Q: The target is a CinA C-terminal domain-containing protein from Micrococcales.

Target sequence: MDAVSNALDELPHRIAEEVERADLTVALAESLTCGNLTGNLGKGENTGEWLSGGIVAYLTEIKQSVLGVSEGPVVSARCAEEMAAGAAKLFGADLTVSTTGAGGPGSLEGQPAGTVFIGWSLRGETGHAKHSFDGGPAEILEQTEAAALQQLLELAQKAQ

Starting nanobody: QVQLVESGGGLVQPGGSLRLSCAASGRSLDSPDIELLAWFRQAPGQGLEAVATILRIRDITYYADSVKGRFTISRDNSKNTLYLQMNSLRAEDTAVYYCAAILSTTISFVYWGQGTLVTVSS

Backbone model:
């Protein structure tokens, strides 16, 4: 089992432990990952106690109307941060992570396949991480999911 | 697939109360496809703001900080209707209020009502 598959199997359990310890609720805003990130996170324990849900805001219009994303490129740090902030408000979640990017095989908005932004919000503070993942669409998605789960874990640990 | 019609808006003085209703048709509000129901508002010149949500899972509710303790979201599945009880209204609550149903299967879809105007006038 490769490192990405191990991360997808193990991180949800560690995240569940940390968010319960820190008394956090969690929600997700997904674009390119199309609900797979929320599904992976659901492997953790006691999700009914801390996982508020996830929204698959694949279409730009849905990002704008439901999550309050400003007009402009969706493969961007701004869109990722706004998606995460919007999910925090929509679900009432303490901690959110978002995924947006060029999932391949081709480019999107002039960004090569594998260009991914992971946004986050923790108790009103926001940020992002930019990634350039290699591989075809499936590998890009799995790496995105693993990176997003890692971001969640690090933020939950930080929220002491 | 879901039609939503808001009612109950109007003019009210600061400190007053209103109850907004959102009647749904075409699909039951307790359908498993509906992940959450929400009230949004849009004040003049502003973007949409989610003010209250109710999640399908155990009817967990969330409120924007600006309305906590004053607004209550609820639903009556027998009438297929979502409600927003608004108490202790303030001038900054003036907005068009929209109900929304967010369906999440493979990707998320949102269905909006046409909105109802609430004016809080001092």
């Amino acid at each position: 089992m490769d490192a990405v598959s191990n991360a997808l199997d193990e991180l949800p359990h560690r995240i569940a432990e940390e968010v319960e310890r820190a008394d956090l609720t969690v929600a997700l805003a997904e674009s390119l990952t199309c609900g797979n990130l929320t599904g992976n996170l659901g492997k953790g324990e006691n999700t009914g106690e801390w996982l508020s849900g996830g929204i698959v805001a694949y279409l730009t219009e849905i990002k704008q109307s439901v999550l309050g994303v400003s007009e402009g490129p969706v493969v961007s740090a701004r869109c990722a941060e706004e998606m995460a902030a919007g999910a925090a408000k929509l679900f009432g979640a303490d901690l959110t992570v978002s995924t947006t990017g060029a999932g391949g095989p081709g480019s999107l908005e002039g960004q090569p396949a594998g260009t991914v932004f992971i946004g986050w919000s923790l108790r009103g503070e926001t940020g992002h991480a930019k990634h350039s993942f290699d591989g075809g669409p499936a590998e890009i998605l799995e790496q995105t999911e693993a990176a997003a789960l890692q971001q969640l874990l690090e933020l939950a640990q930080k929220a002491q | 697939q879901v039609q939503l019609v808001e009612s109950g808006g109007g003019l009210v003085q600061p400190g007053g109360s209103l109850r907004l209703s959102c009647a749904a048709s075409g699909r039951s509000l307790d359908s498993p496809d509906i992940e959450l129901l929400a009230w949004f508002r849009q004040a003049p010149g502003q973007g949409l703001e989610a003010v209250a949500t109710i999640l399908r899972i155990r009817d967990i509710t969330y409120y924007a900080d600006s309305v906590k303790g004053r607004f209550t979201i609820s639903r009556d599945n027998s009438k297929n209707t979502l409600y927003l009880q608004m108490n202790s209204l303030r001038a900054e609550d003036t907005a068009v209020y929209y109900c929304a149903a967010i369906l999440s299967t493979t990707i998320s879809f949102v269905y909006w009502g046409q909105g109802t105007l609430v004016t809080v006038s001092s």

A: All structures and binding outcomes here are predictions, with no measurements behind them.

Q: With that nanobody as the template, and residues numbered sequentially along each chain, what does Ser104Asn in CDR3 do?

A: It is expected to hurt. Serine only grazes target Gly54, and the mutant cannot be placed reliably on the target, so the contacts leave the loss unexplained.

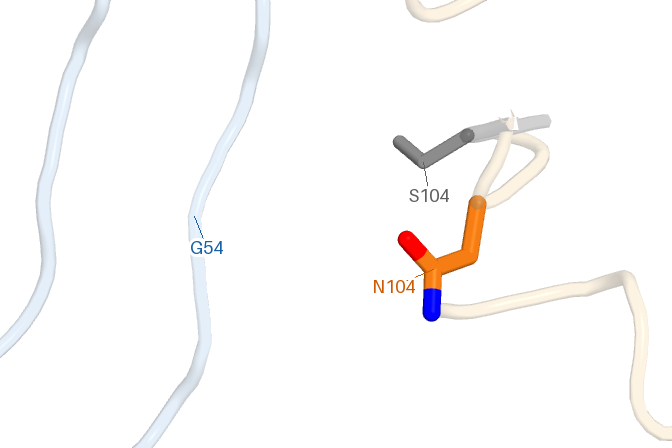
Ser104Asn is shown with the old side chain in gray, the new one in orange and target Gly54 in blue. Throughout, dashed lines are the polar contacts of just the one model drawn; the text goes by what most predictions agree on, which may be fewer bonds.

Q: What about Pro32Phe in CDR1?

A: The modelled interaction gets much weaker. Proline has no lasting contact with the target, and the mutant's binding geometry is uncertain. Proline's rigid ring may matter indirectly, by shaping the loop.

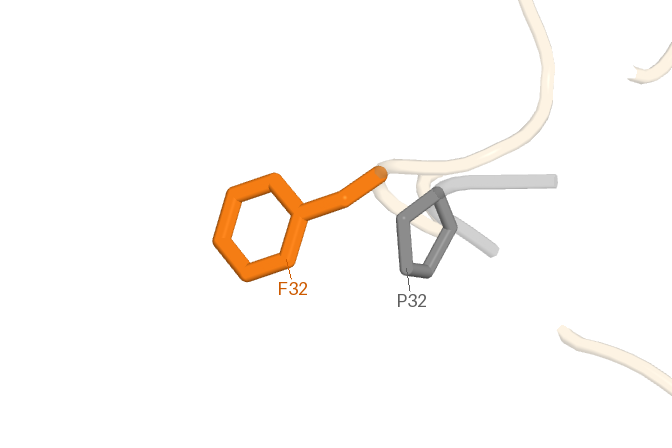
Pro32Phe is shown with no target residue near enough to draw.

Q: And Thr53Met in CDR2?

A: This mutant is predicted to bind far more weakly. Threonine hydrogen-bonds to the backbone of target Leu90. Methionine is longer and lacks the hydroxyl, a plausible cause, though its own contacts are unresolved.

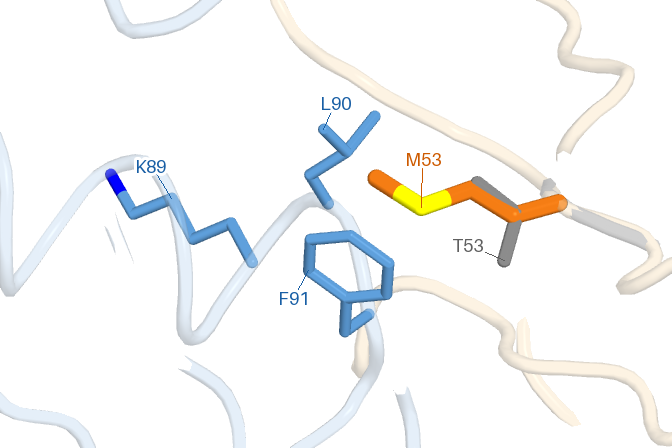
Thr53Met is overlaid on the template's pose beside target Lys89, Leu90 and Phe91.

Q: How does Ser108Arg in CDR3 fare?

A: It is expected to reduce affinity sharply. Serine lies against target Val56, pairing backbone to backbone and also hydrogen-bonding to that backbone through its hydroxyl. The mutant has no dependable placement; arginine may be too long for such close quarters.

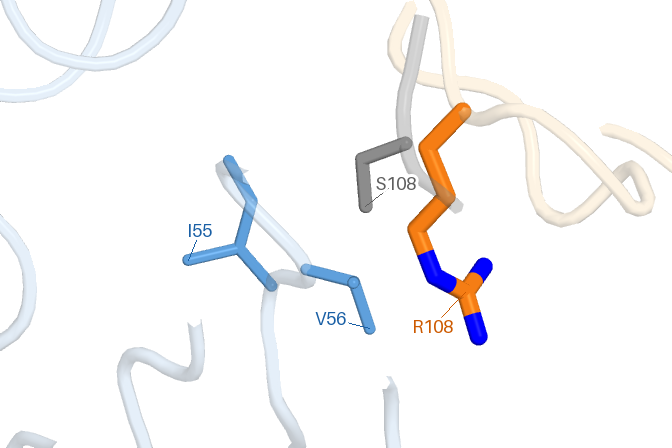
Ser108Arg is overlaid on the template's pose beside target Ile55 and Val56.

Q: What happens with Glu35Gln in CDR1?

A: The modelled interaction gets weaker. Glutamate hydrogen-bonds to the backbone of target Gly54 and rests against target Phe91. Glutamine's contacts are uncertain, but its neutral amide may accept that bond less well than a carboxylate.

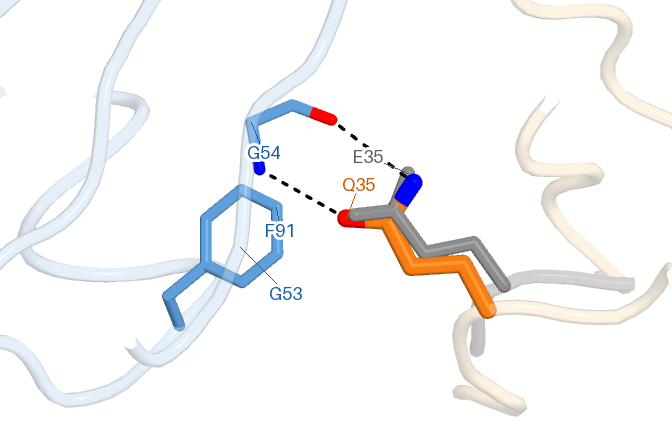
Glu35Gln appears with target Gly53, Gly54 and Phe91.

Q: And its neighbour, Leu36Val?

A: That is expected to hurt badly. Leucine nestles against target Leu90 and Phe91, both hydrophobic. No clear binding mode emerges with valine, which is also nonpolar but perhaps too short to reach them.

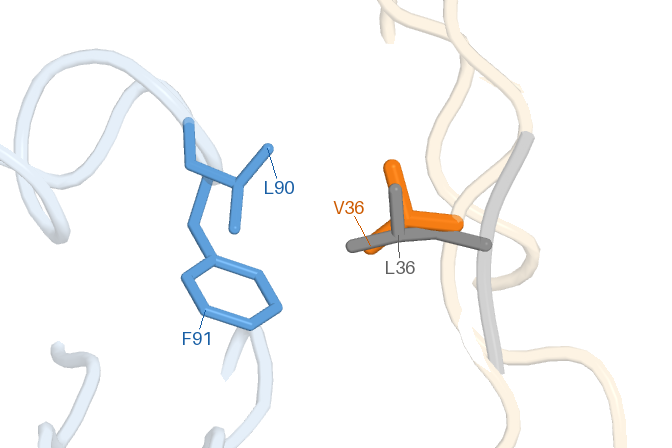
Leu36Val appears with target Leu90 and Phe91.

Q: What does Ser108Phe do?

A: Much weaker binding is predicted. Phenylalanine cannot reproduce the bond from serine's hydroxyl to target Val56, and its ring might crowd the backbone pairing, although the mutant's fit is too uncertain to tell.

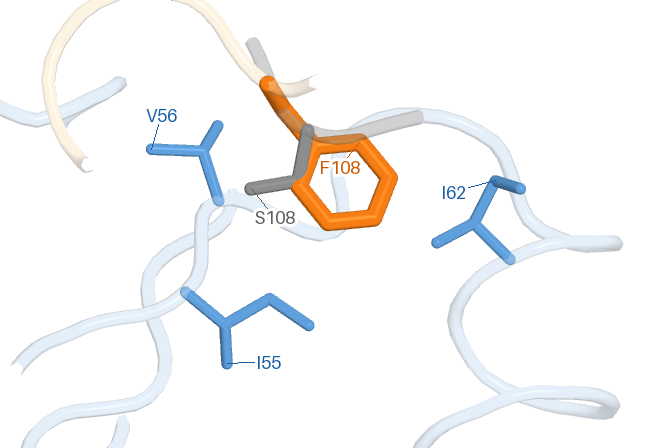
Ser108Phe appears with target Ile55, Val56 and Ile62.

Q: How about Ile107Leu in CDR3?

A: It is expected to reduce affinity. Isoleucine leans on target Val56, while leucine's position is unsettled. Since the two are isomers, side-chain shape probably matters here.

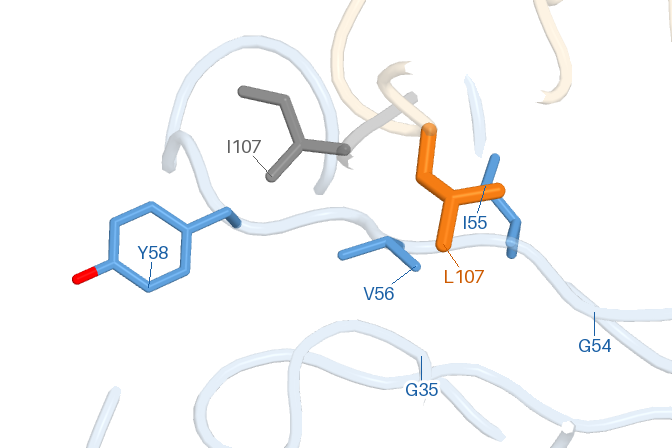
Ile107Leu is overlaid on the template's pose near target residues including Ile55, Val56 and Tyr58.

Q: And Leu55Asp in CDR2?

A: The modelled interaction becomes far weaker. Leucine covers target Ser52 and Phe91. The mutant yields no trustworthy complex, possibly because burying a charge against an aromatic ring is costly.

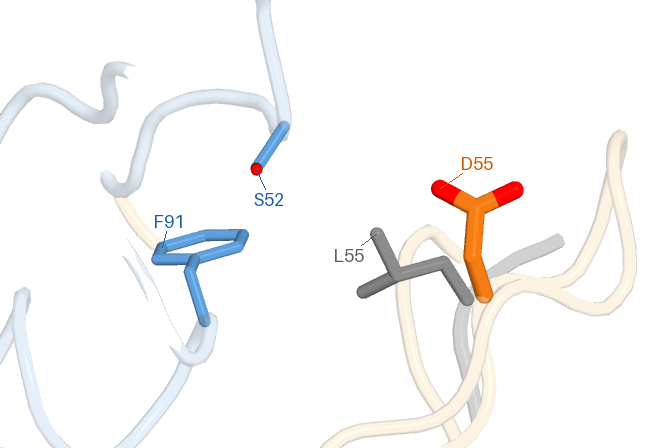
Leu55Asp is overlaid on the template's pose beside target Ser52 and Phe91.

Q: What comes of Ser108Gly?

A: It is expected to hurt greatly. Glycine removes the hydroxyl that bonds to target Val56, and the mutant's docking is unclear. Bulk alone cannot explain why arginine, phenylalanine and glycine all fare poorly; the missing hydroxyl is a likelier common cause.

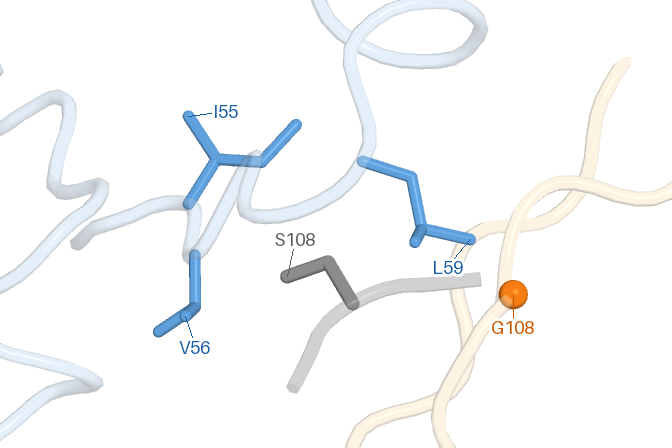
Ser108Gly is overlaid on the template's pose beside target Ile55, Val56 and Leu59.

Q: What about Ile102Phe in CDR3?

A: The mutant is predicted to bind much more weakly. Isoleucine sits against target Leu90, where a rigid ring may not fit, though the new contacts cannot be assigned. The template is still the starting nanobody.

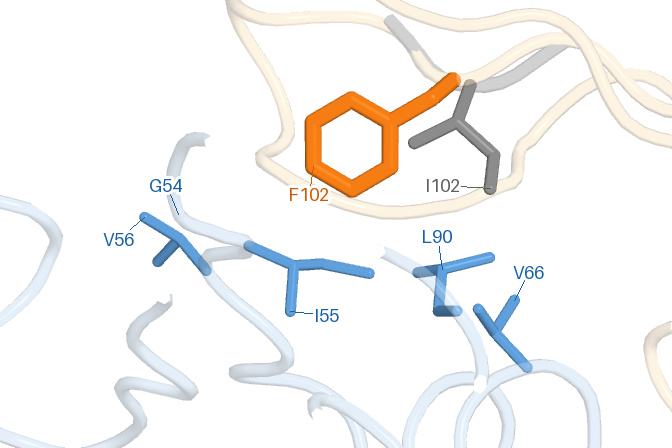
Ile102Phe is overlaid on the template's pose near target residues including Ile55, Val66 and Leu90.

Q: How does Ile60Arg in CDR2 fare?

A: It is expected to help. Isoleucine has no consistent target contact, whereas arginine brushes target Thr25, Gly48 and Glu49, and its positive charge may suit that glutamate. Elsewhere, binder Ile102 gains packing against target Val66, and binder Val110 against target Ile62. This mutant becomes the template.

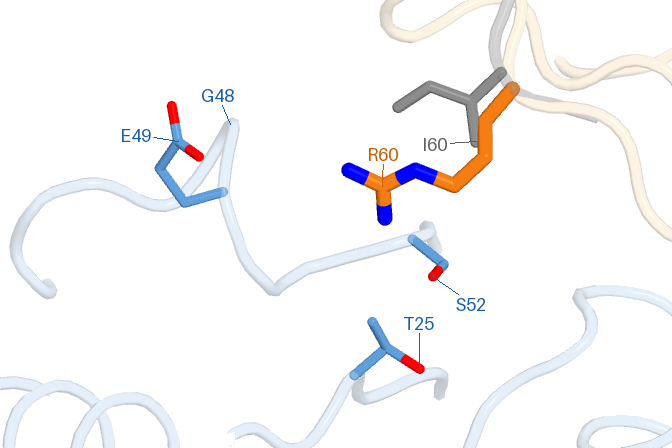
Ile60Arg appears with target Thr25, Gly48, Glu49 and Ser52.

Q: And Thr106Glu in CDR3?

A: This one is predicted to bind far more tightly. Threonine and glutamate both just skim target Cys34 and Val56, so the contacts do not account for the gain. The template now carries Arg60 and Glu106.

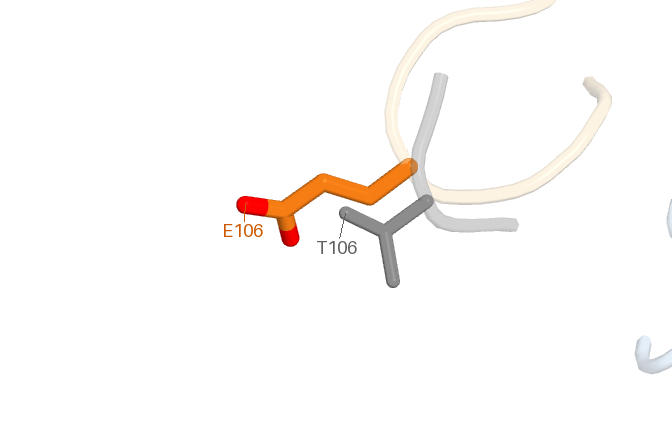
Thr106Glu is shown with no target residue near enough to draw.

Q: What does Ser104Asn do on this template?

A: It is expected to reduce affinity greatly. Serine's faint contact with target Gly54 becomes a hydrogen bond from asparagine to that residue's backbone, so an added bond does not guarantee a gain. Asparagine loses on both templates, perhaps through loop strain or the cost of shedding water. Serine stays.

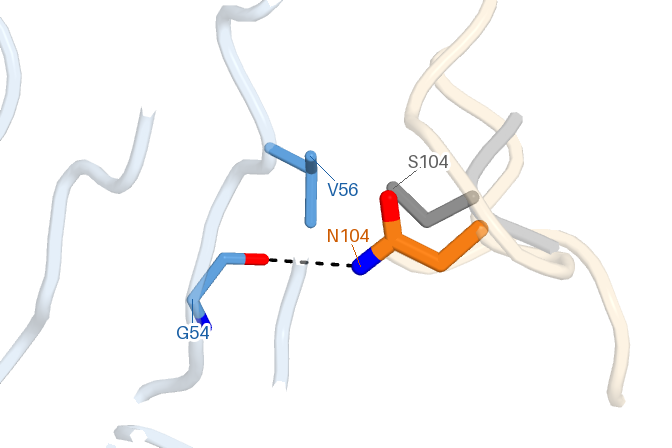
Ser104Asn appears with target Gly54 and Val56.

Q: How about Phe109Glu in CDR3?

A: The modelled interaction gets much weaker. Phenylalanine presses against target Leu59, while glutamate holds no stable contact. Binder Ile107 also loses target Leu59, and target Glu61 loses its packing with binder Val110 and its hydrogen bond with binder Trp112. The ring may brace this whole stretch, and it is retained.

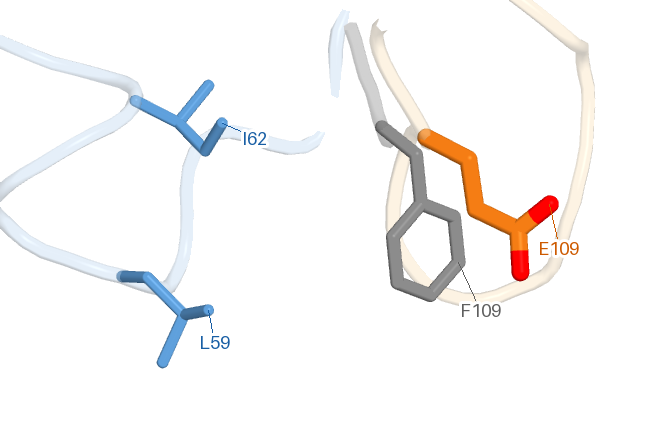
Phe109Glu appears with target Leu59 and Ile62.

Q: And Tyr62Arg in CDR2?

A: That is expected to hurt severely. Tyrosine lies against target Phe91 and Gly92. The mutant's orientation is unresolved, but a flexible, charged chain is probably a poor substitute for that flat aromatic surface. The template is unchanged.

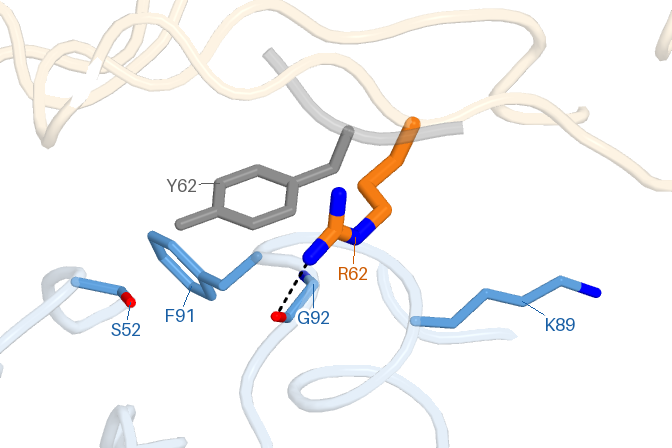
Tyr62Arg appears with target Ser52, Lys89, Phe91 and Gly92.

Q: Which design comes out best overall?

A: The nanobody with Ile60Arg and Thr106Glu. It is predicted to bind far more tightly than the start, with moderate confidence in its modelled interface.

Its sequence: QVQLVESGGGLVQPGGSLRLSCAASGRSLDSPDIELLAWFRQAPGQGLEAVATILRIRDRTYYADSVKGRFTISRDNSKNTLYLQMNSLRAEDTAVYYCAAILSTEISFVYWGQGTLVTVSS

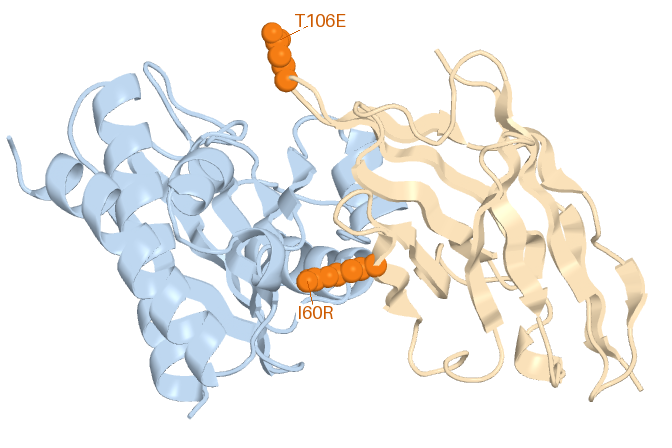
The whole complex shows the target in pale blue and the binder in pale orange, with binder Arg60 and Glu106 as orange spheres.

Q: What does this target want from a binder?

A: The predictions favor well-fitted nonpolar side chains in two areas. Binder Leu36, Leu55, Tyr62 and Ile102 cover the patch around target Leu90 and Phe91, while binder Ile107 and Phe109 cover the region of target Val56 and Leu59. Binder Phe40, Val110 and Trp112 meet target Val66, though no mutant tests them.

They also favor hydrogen bonds to the target's backbone, from a carboxylate at binder position 35 and small hydroxyl-bearing residues at 53 and 108. Arginine is preferred at binder position 60, where in the best design it bonds to the backbone of target Gly48 and Glu49, beside a salt bridge from binder Arg58 to that glutamate. Glutamate is preferred at binder position 106 and proline at 32, for reasons the contacts do not reveal.

On the binder, the predictions argue against charges at 55, 62 or 109, reshaped hydrophobic side chains at 36, 102 or 107, loss of the hydroxyl at 53 or 108, and asparagine at 104. Even conservative swaps can reduce expected affinity here.